User: The target is a PadR family transcriptional regulator from Metallosphaera.

Target sequence: MFHGFGHGKHRRGLRFIILFTLSESPKNGIEIMKEMENVTKGMWRPSPGSLYPMLAKMSQEGYIKKREDGRYELTATGKEEIEIIKQRMSMMSGLDVRLSTPSSPEEVIEEMESYVEYIEDVKRNDPSKIDQMKDRIKRLIEKLNNVVS

Starting binder: GLSPQARRMIRELKRYFAQVRREFRAEVEATEDGAEREALRRELAEELRAMKLYAFGRLRRKIAAQ

Predicted structure:
Amino acid sequence: MFHGFGHGKHRRGLRFIILFTLSESPKNGIEIMKEMENVTKGMWRPSPGSLYPMLAKMSQEGYIKKREDGRYELTATGKEEIEIIKQRMSMMSGLDVRLSTPSSPEEVIEEMESYVEYIEDVKRNDPSKIDQMKDRIKRLIEKLNNVVS
Amino acid sequence: GLSPQARRMIRELKRYFAQVRREFRAEVEATEDGAEREALRRELAEELRAMKLYAFGRLRRKIAAQ
Repeated sequence: MFHGFGHGKHRRGLRFIILFTLSESPKNGIEIMKEMENVTKGMWRPSPGSLYPMLAKMSQEGYIKKREDGRYELTATGKEEIEIIKQRMSMMSGLDVRLSTPSSPEEVIEEMESYVEYIEDVKRNDPSKIDQMKDRIKRLIEKLNNVVS
Repeated sequence: GLSPQARRMIRELKRYFAQVRREFRAEVEATEDGAEREALRRELAEELRAMKLYAFGRLRRKIAAQ
């Protein structure tokens, strides 16, 4: 659960991104904004008005610290938080890096729902790609109808 | 094509963000005030969008570096 820092509405996305950005190397605020912009190919970066208060808050909370050269780096606590997040990601697909098939019908349905969400994003970004697969998608719908009796 | 490891990493991220989306939706639906609920929905949607853009962008760079 992402609510571990108190309030459910606070900048959890920005905290997540700061932690991962600094896990690669220490960076100052300008370098963080540039890296976030580069990683997202210009589609997103934080504003200074959101980034710098969050850096100060995370420093106060002990997740990061500012070096003498002005760059922030993860503390031991910050590194621990990253490992917790990575564990959650791993647990959703298997603990021992197994390239696993789902182990239950419920997991199969959940995975299918996730792929539908991906296809919805593809349609939003490139509708013609979905149009090219229209007949294949219709056949899949028919197969699913046959499963329901 | 993508390597089996890259396909697994993509699948892991998709499942992770599907779970985050469900948690955010539950939080929005638990908010009683209509105006507050709508403001929270917009905020969490933007947070989720930023997290996904960053995580998949980072993964893309890792795959390209292989």

Every structure and outcome here rests on a model's prediction of the interface, not on measurement.

In the first trial, is swapping binder Ala50 to Phe a downgrade from the starting design?

Reply: Yes, a predicted downgrade. On the binder's second helix, Phe rests against target Trp44 just as Ala does, finding no new partner. The binder shifts, and its Glu47 and Tyr54 lose hydrogen bonds to the backbone of target Gly13 and Thr21, respectively. The rigid ring may fit this spot poorly.

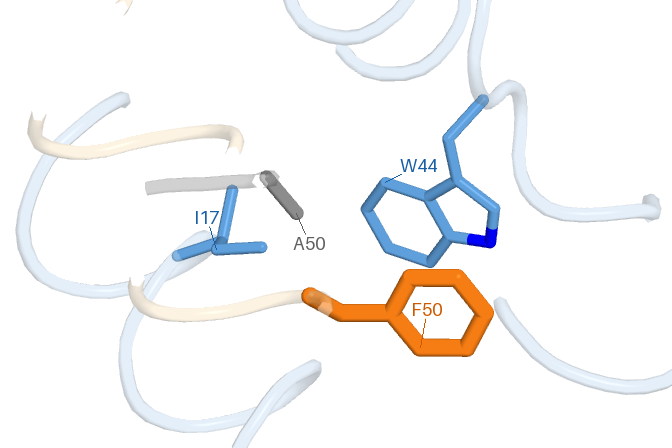
Binder Ala50 to Phe beside target Ile17 and Trp44, with the old side chain gray, the new one orange and target residues blue. In every panel, a dashed line is a polar contact in that particular model; the text goes by what most predictions agree on, which may be fewer bonds.

User: What's the binding outcome of Val20 to Leu, on the binder's first helix?

Reply: No meaningful shift is predicted. Val touches target Phe2, whereas Leu has no steady partner in the altered pose. That contact seems dispensable, and the starting design remains the running best.

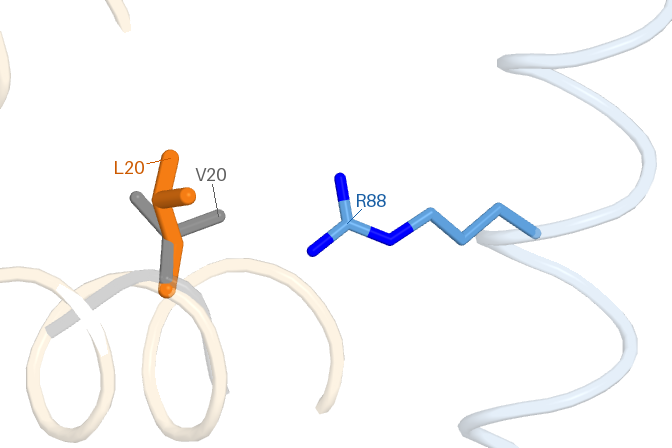
Binder Val20 to Leu near target Arg88, with the old binder overlaid on the new pose.

User: If binder Glu12 to His were the only difference, would binding remain the same?

Reply: Yes, it is expected to stay about the same. From the first helix, either side chain lies against target Ser93 and hydrogen bonds to it, so the negative charge appears unnecessary. Glu stays.

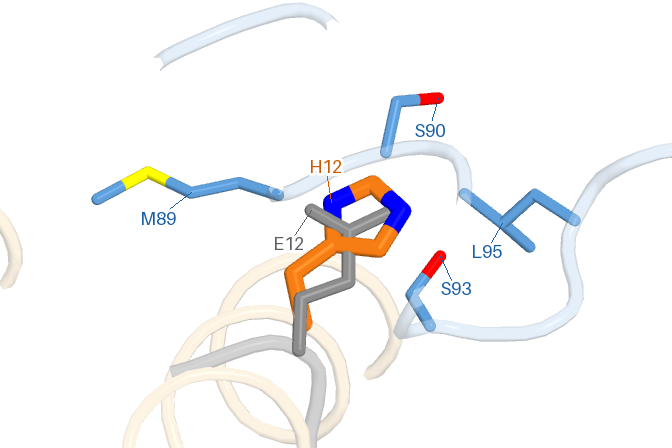
Binder Glu12 to His with target Met89, Ser90, Ser93 and Leu95.

User: Should Glu47 to Asp, on the binder's second helix, be considered a downgrade?

Reply: No, a predicted upgrade, and it becomes the running best. Glu hydrogen bonds to the backbone of target Arg11, Arg12 and Gly13 but fits closely against only Arg11. Asp keeps the last two bonds and nestles against all three residues, while binder Leu44 reaches target Arg12. Backbone amides at the start of a helix suit a carboxylate, and the shorter side chain may let the binder sit closer.

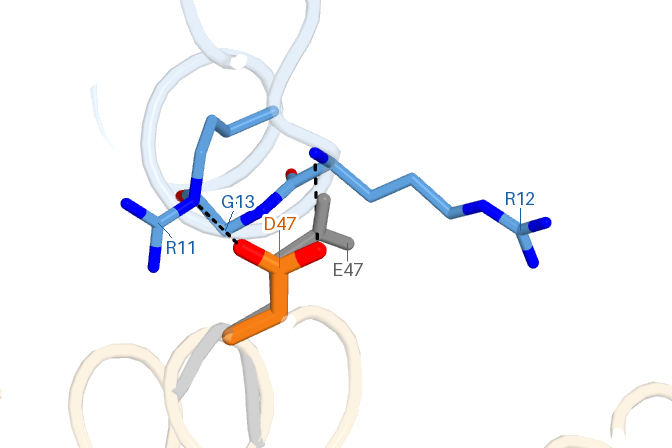
Binder Glu47 to Asp with target Arg11, Arg12 and Gly13, the old binder overlaid on the new pose.

User: With Asp47 carried forward, what does binder Tyr16 to Phe do to binding?

Reply: It makes no meaningful difference in the prediction, so Tyr stays. This first-helix ring keeps target Arg88 and Met89 as partners and adds Phe2 and Met92 as the pose moves. Extra contacts need not make a better design.

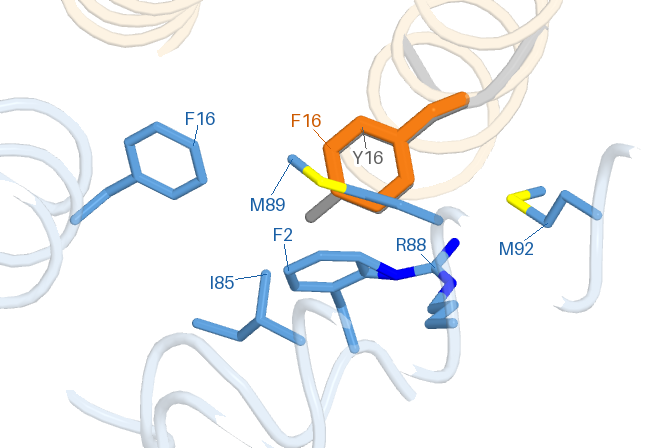
Binder Tyr16 to Phe among target Phe2, Phe16, Ile85, Arg88, Met89 and Met92.

User: Would binding remain the same with only binder Arg49 to Leu?

Reply: Yes, modelled binding is about level. This second-helix position trades a hydrogen bond to the backbone of target Met43 for nonpolar contact with target Phe2 and Tyr118. The changes may offset each other, and the swap is not kept.

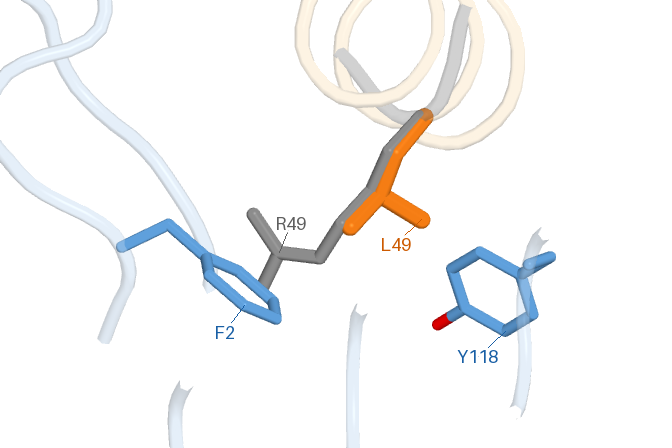
Binder Arg49 to Leu with target Phe2 and Tyr118.

User: Is binder Arg58 to Gly a step down from the running best?

Reply: Yes, a predicted step down. Arg reaches from the second helix to lie against target Phe20 and form a salt bridge with Glu24. Gly loses both and only grazes target Val39. Its flexibility may also destabilize the helix.

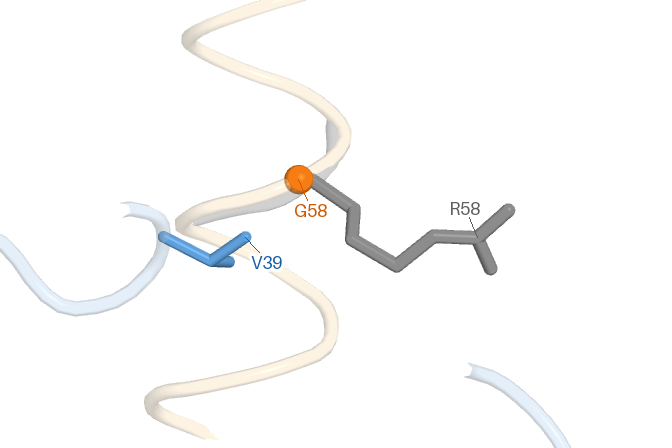
Binder Arg58 to Gly near target Val39.

User: How does binding respond to Met9 to Tyr, on the binder's first helix?

Reply: No real shift is computed, so Met stays. Its contact with target Met91 disappears, and Tyr finds no lasting replacement. In the shifted pose, binder Tyr16 meets target Phe16, which may compensate.

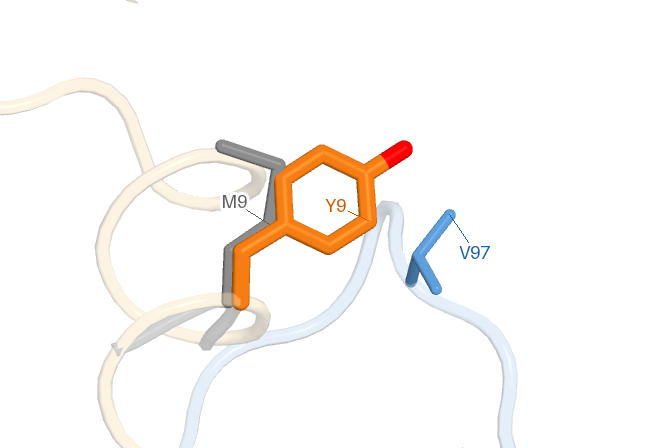
Binder Met9 to Tyr near target Val97.

User: If the only swap were binder Ala35 to Arg, would binding be unchanged?

Reply: Yes, essentially unchanged in the prediction. Although the pose moves, neither residue at this second-helix position steadily touches the target, which probably explains the tolerance. Ala is retained.

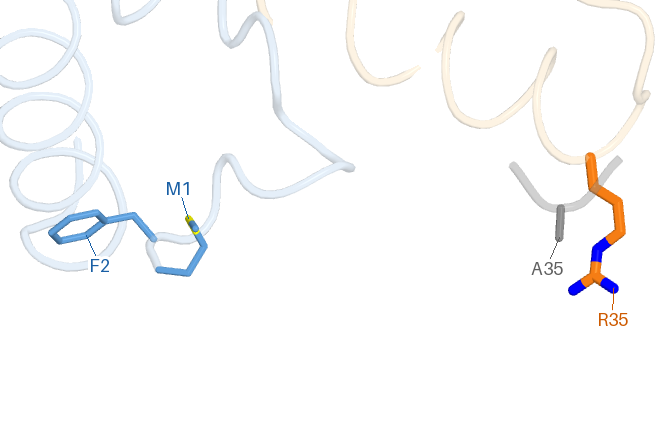
Binder Ala35 to Arg with target Met1 and Phe2.

User: Does Glu27 to Ala, on the binder's first helix, count as a downgrade?

Reply: Yes, a modelled downgrade. Glu forms a salt bridge with target Arg12, which Ala cannot do. The binder moves and Ala touches target Phe5, apparently too little to replace the charge pair.

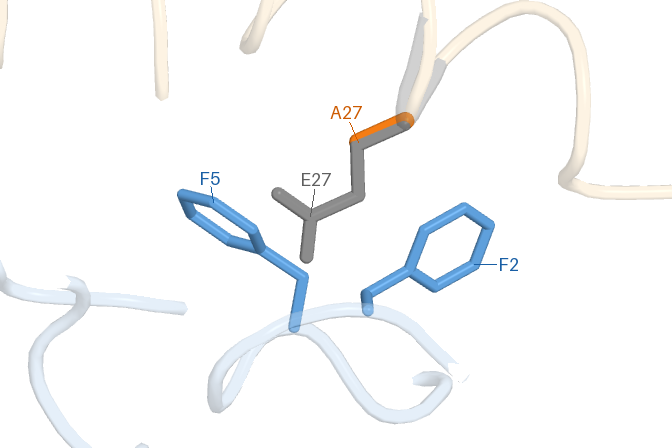
Binder Glu27 to Ala with target Phe2 and Phe5.

User: And what's the binding outcome of Glu27 to Leu at that same position?

Reply: A predicted reduction. Leu only brushes target Arg12, and binder Leu44 loses its contact with that arginine too. Since both a small and a larger nonpolar residue fall short, the negative charge is probably what matters.

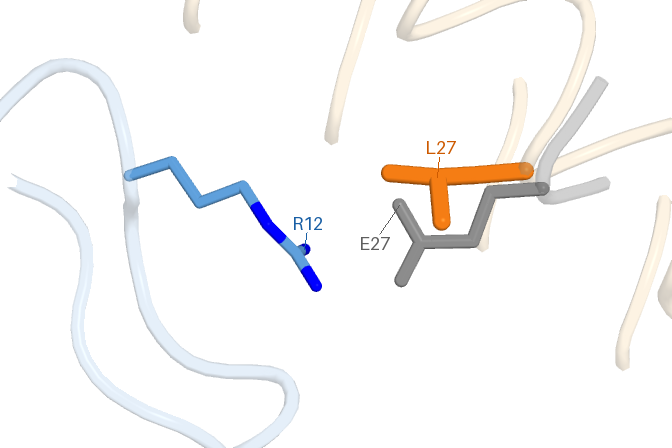
Binder Glu27 to Leu beside target Arg12.

User: Would binding hold steady with binder Leu13 to Phe alone?

Reply: No, it is predicted to decrease. Both residues meet target Met89 from the first helix, but with Phe the pose changes, and binder Leu44 and Asp47 no longer fit snugly against target Arg12. Accommodating the ring may disturb that other patch.

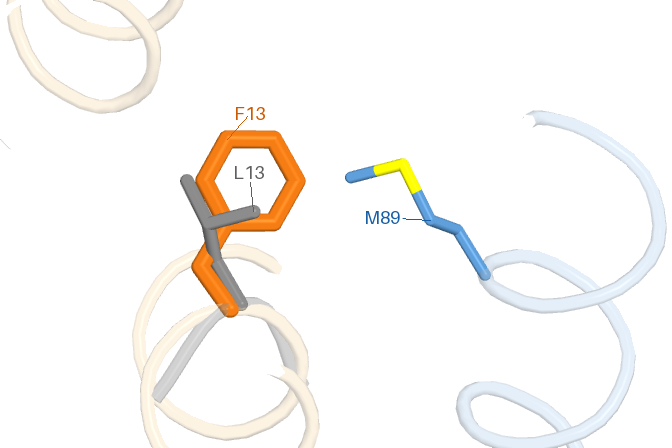
Binder Leu13 to Phe beside target Met89.

User: Should we regard binder Glu46 to Asp as a downgrade?

Reply: No, essentially a lateral move in the prediction, so Glu stays. On the second helix it only skims target Trp44, and Asp makes no steady contact. The shortening that helps at neighboring position 47 seems to have little to act on here.

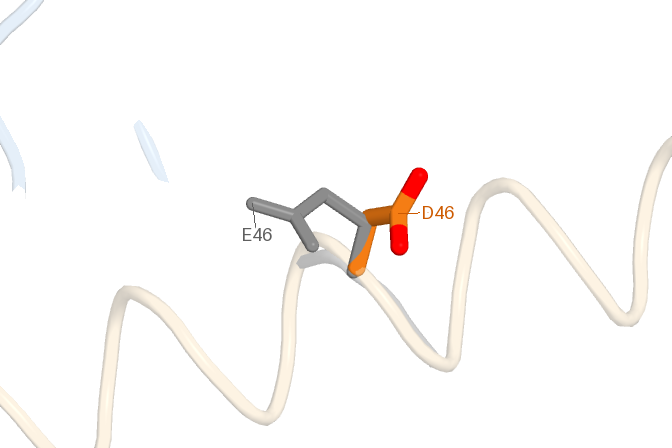
Binder Glu46 to Asp, with no target residue close enough to draw.

User: What happens to binding with binder Ala50 to Ile?

Reply: A predicted improvement, and Ile50 joins Asp47 in the running best. Where Ala reaches only target Trp44, Ile also contacts Gly13 and Ile17 in an adjusted pose. Given the result with Phe, shape seems to matter: a branched aliphatic side chain may fill space that a flat ring cannot.

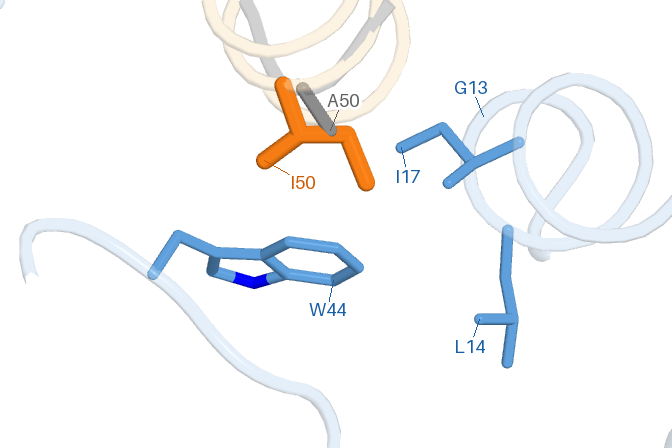
Binder Ala50 to Ile among target Gly13, Leu14, Ile17 and Trp44.

User: If binder Ala55 to Ser were the only difference from that running best, would binding remain the same?

Reply: No, it is predicted to increase, and Ser55 is carried forward. Ala has no steady partner on the target, while Ser lightly touches target Phe16 and Met89 from the second helix. Binder Asp47 also loses contact with target Arg11. These small changes do not clearly explain the gain.

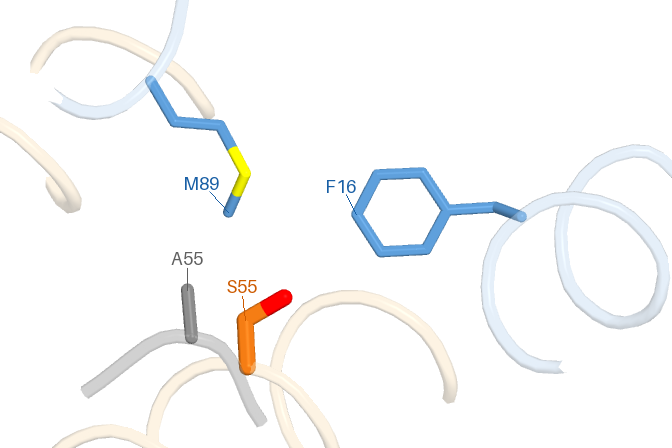
Binder Ala55 to Ser with target Phe16 and Met89.

User: Is Arg22 to Gln, on the binder's first helix, a downgrade?

Reply: No, the prediction amounts to a sideways move. Neither side chain engages the target consistently, so removing the charge seems to cost nothing at the interface. Arg stays.

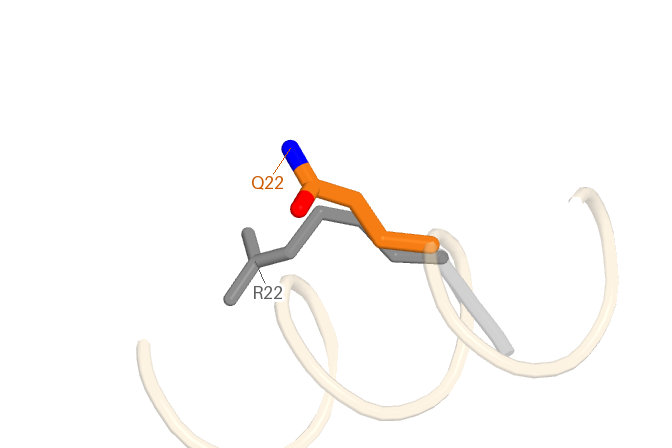
Binder Arg22 to Gln, with no target residue near enough to show.

User: What's the outcome of binder Tyr16 to Phe now that Ile50 and Ser55 are present?

Reply: Again no meaningful shift in predicted binding, and Tyr is retained. Phe keeps target Arg88 and Met89 and adds Phe5, while binder Glu27 gains a hydrogen bond to target His7. In both backgrounds, the hydroxyl appears optional.

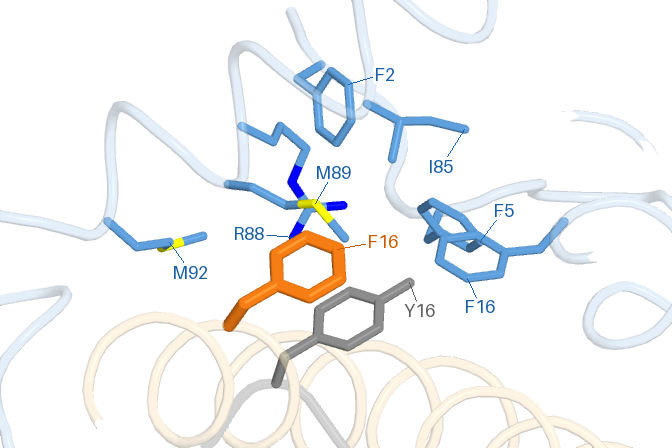
Binder Tyr16 to Phe with target residues including Phe5, Arg88 and Met89.

User: Would binding stay the same with just binder Tyr54 to Arg?

Reply: No, it is predicted to fall sharply. From the second helix, Tyr sits against target Ile17, Phe20 and Val39 and hydrogen bonds to both the side chain and backbone of Thr21. The Arg variant cannot be placed reliably, so its contacts are unknown. A charged group probably suits this largely nonpolar site poorly.

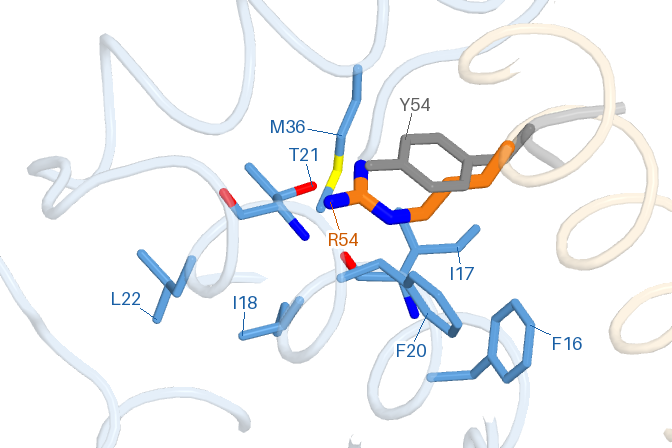
Binder Tyr54 to Arg, overlaid on the earlier design's pose, with target residues including Ile17, Phe20 and Thr21.

User: Should binder Leu13 to Asp be considered a downgrade?

Reply: Yes, a predicted downgrade. Asp hardly reaches target Met89, which Leu rests against, and binder Tyr54 loses its bond to the backbone of target Thr21 as the pose shifts. Together with the Phe trial, this suggests that position 13 suits a medium-sized nonpolar side chain.

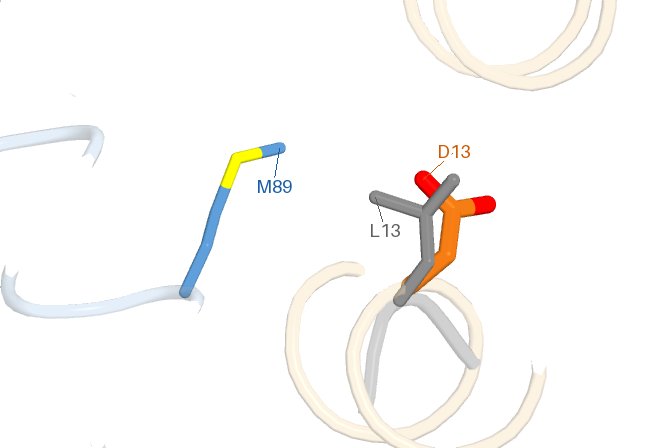
Binder Leu13 to Asp beside target Met89.

User: Which design is best overall?

Reply: The one combining Glu47 to Asp, Ala50 to Ile and Ala55 to Ser. Its predicted binding is far better than the starting design's, and its interface is modelled with confidence.

Final binder: GLSPQARRMIRELKRYFAQVRREFRAEVEATEDGAEREALRRELAEDLRIMKLYSFGRLRRKIAAQ

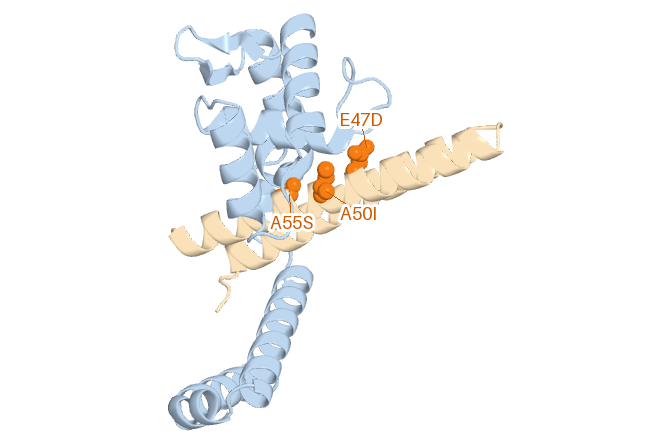
The whole final complex, with the target pale blue, the binder pale orange and side chains that differ from the start as orange spheres.

User: What does this target want from a binder?

Reply: The predictions favor an interface carried mainly by the binder's second helix. Tyr54 supplies a ring for target Ile17, Phe20 and Val39 and a hydroxyl for Thr21. Binder position 50 favors branched Ile against target Gly13, Ile17 and Trp44, and position 47 a short acid at the backbone of target Arg12 and Gly13. Ser is preferred to Ala at binder position 55, for unclear reasons.

Around this core, the predictions favor two charge pairs, binder Arg58 with target Glu24 and binder Glu27 with target Arg12. On the first helix, binder Leu13 suits target Met89, and either Tyr or Phe serves at position 16. They disfavor breaking either charge pair, placing Phe at binder position 13 or 50, putting Asp at 13 and, most strongly, replacing Tyr54 with Arg.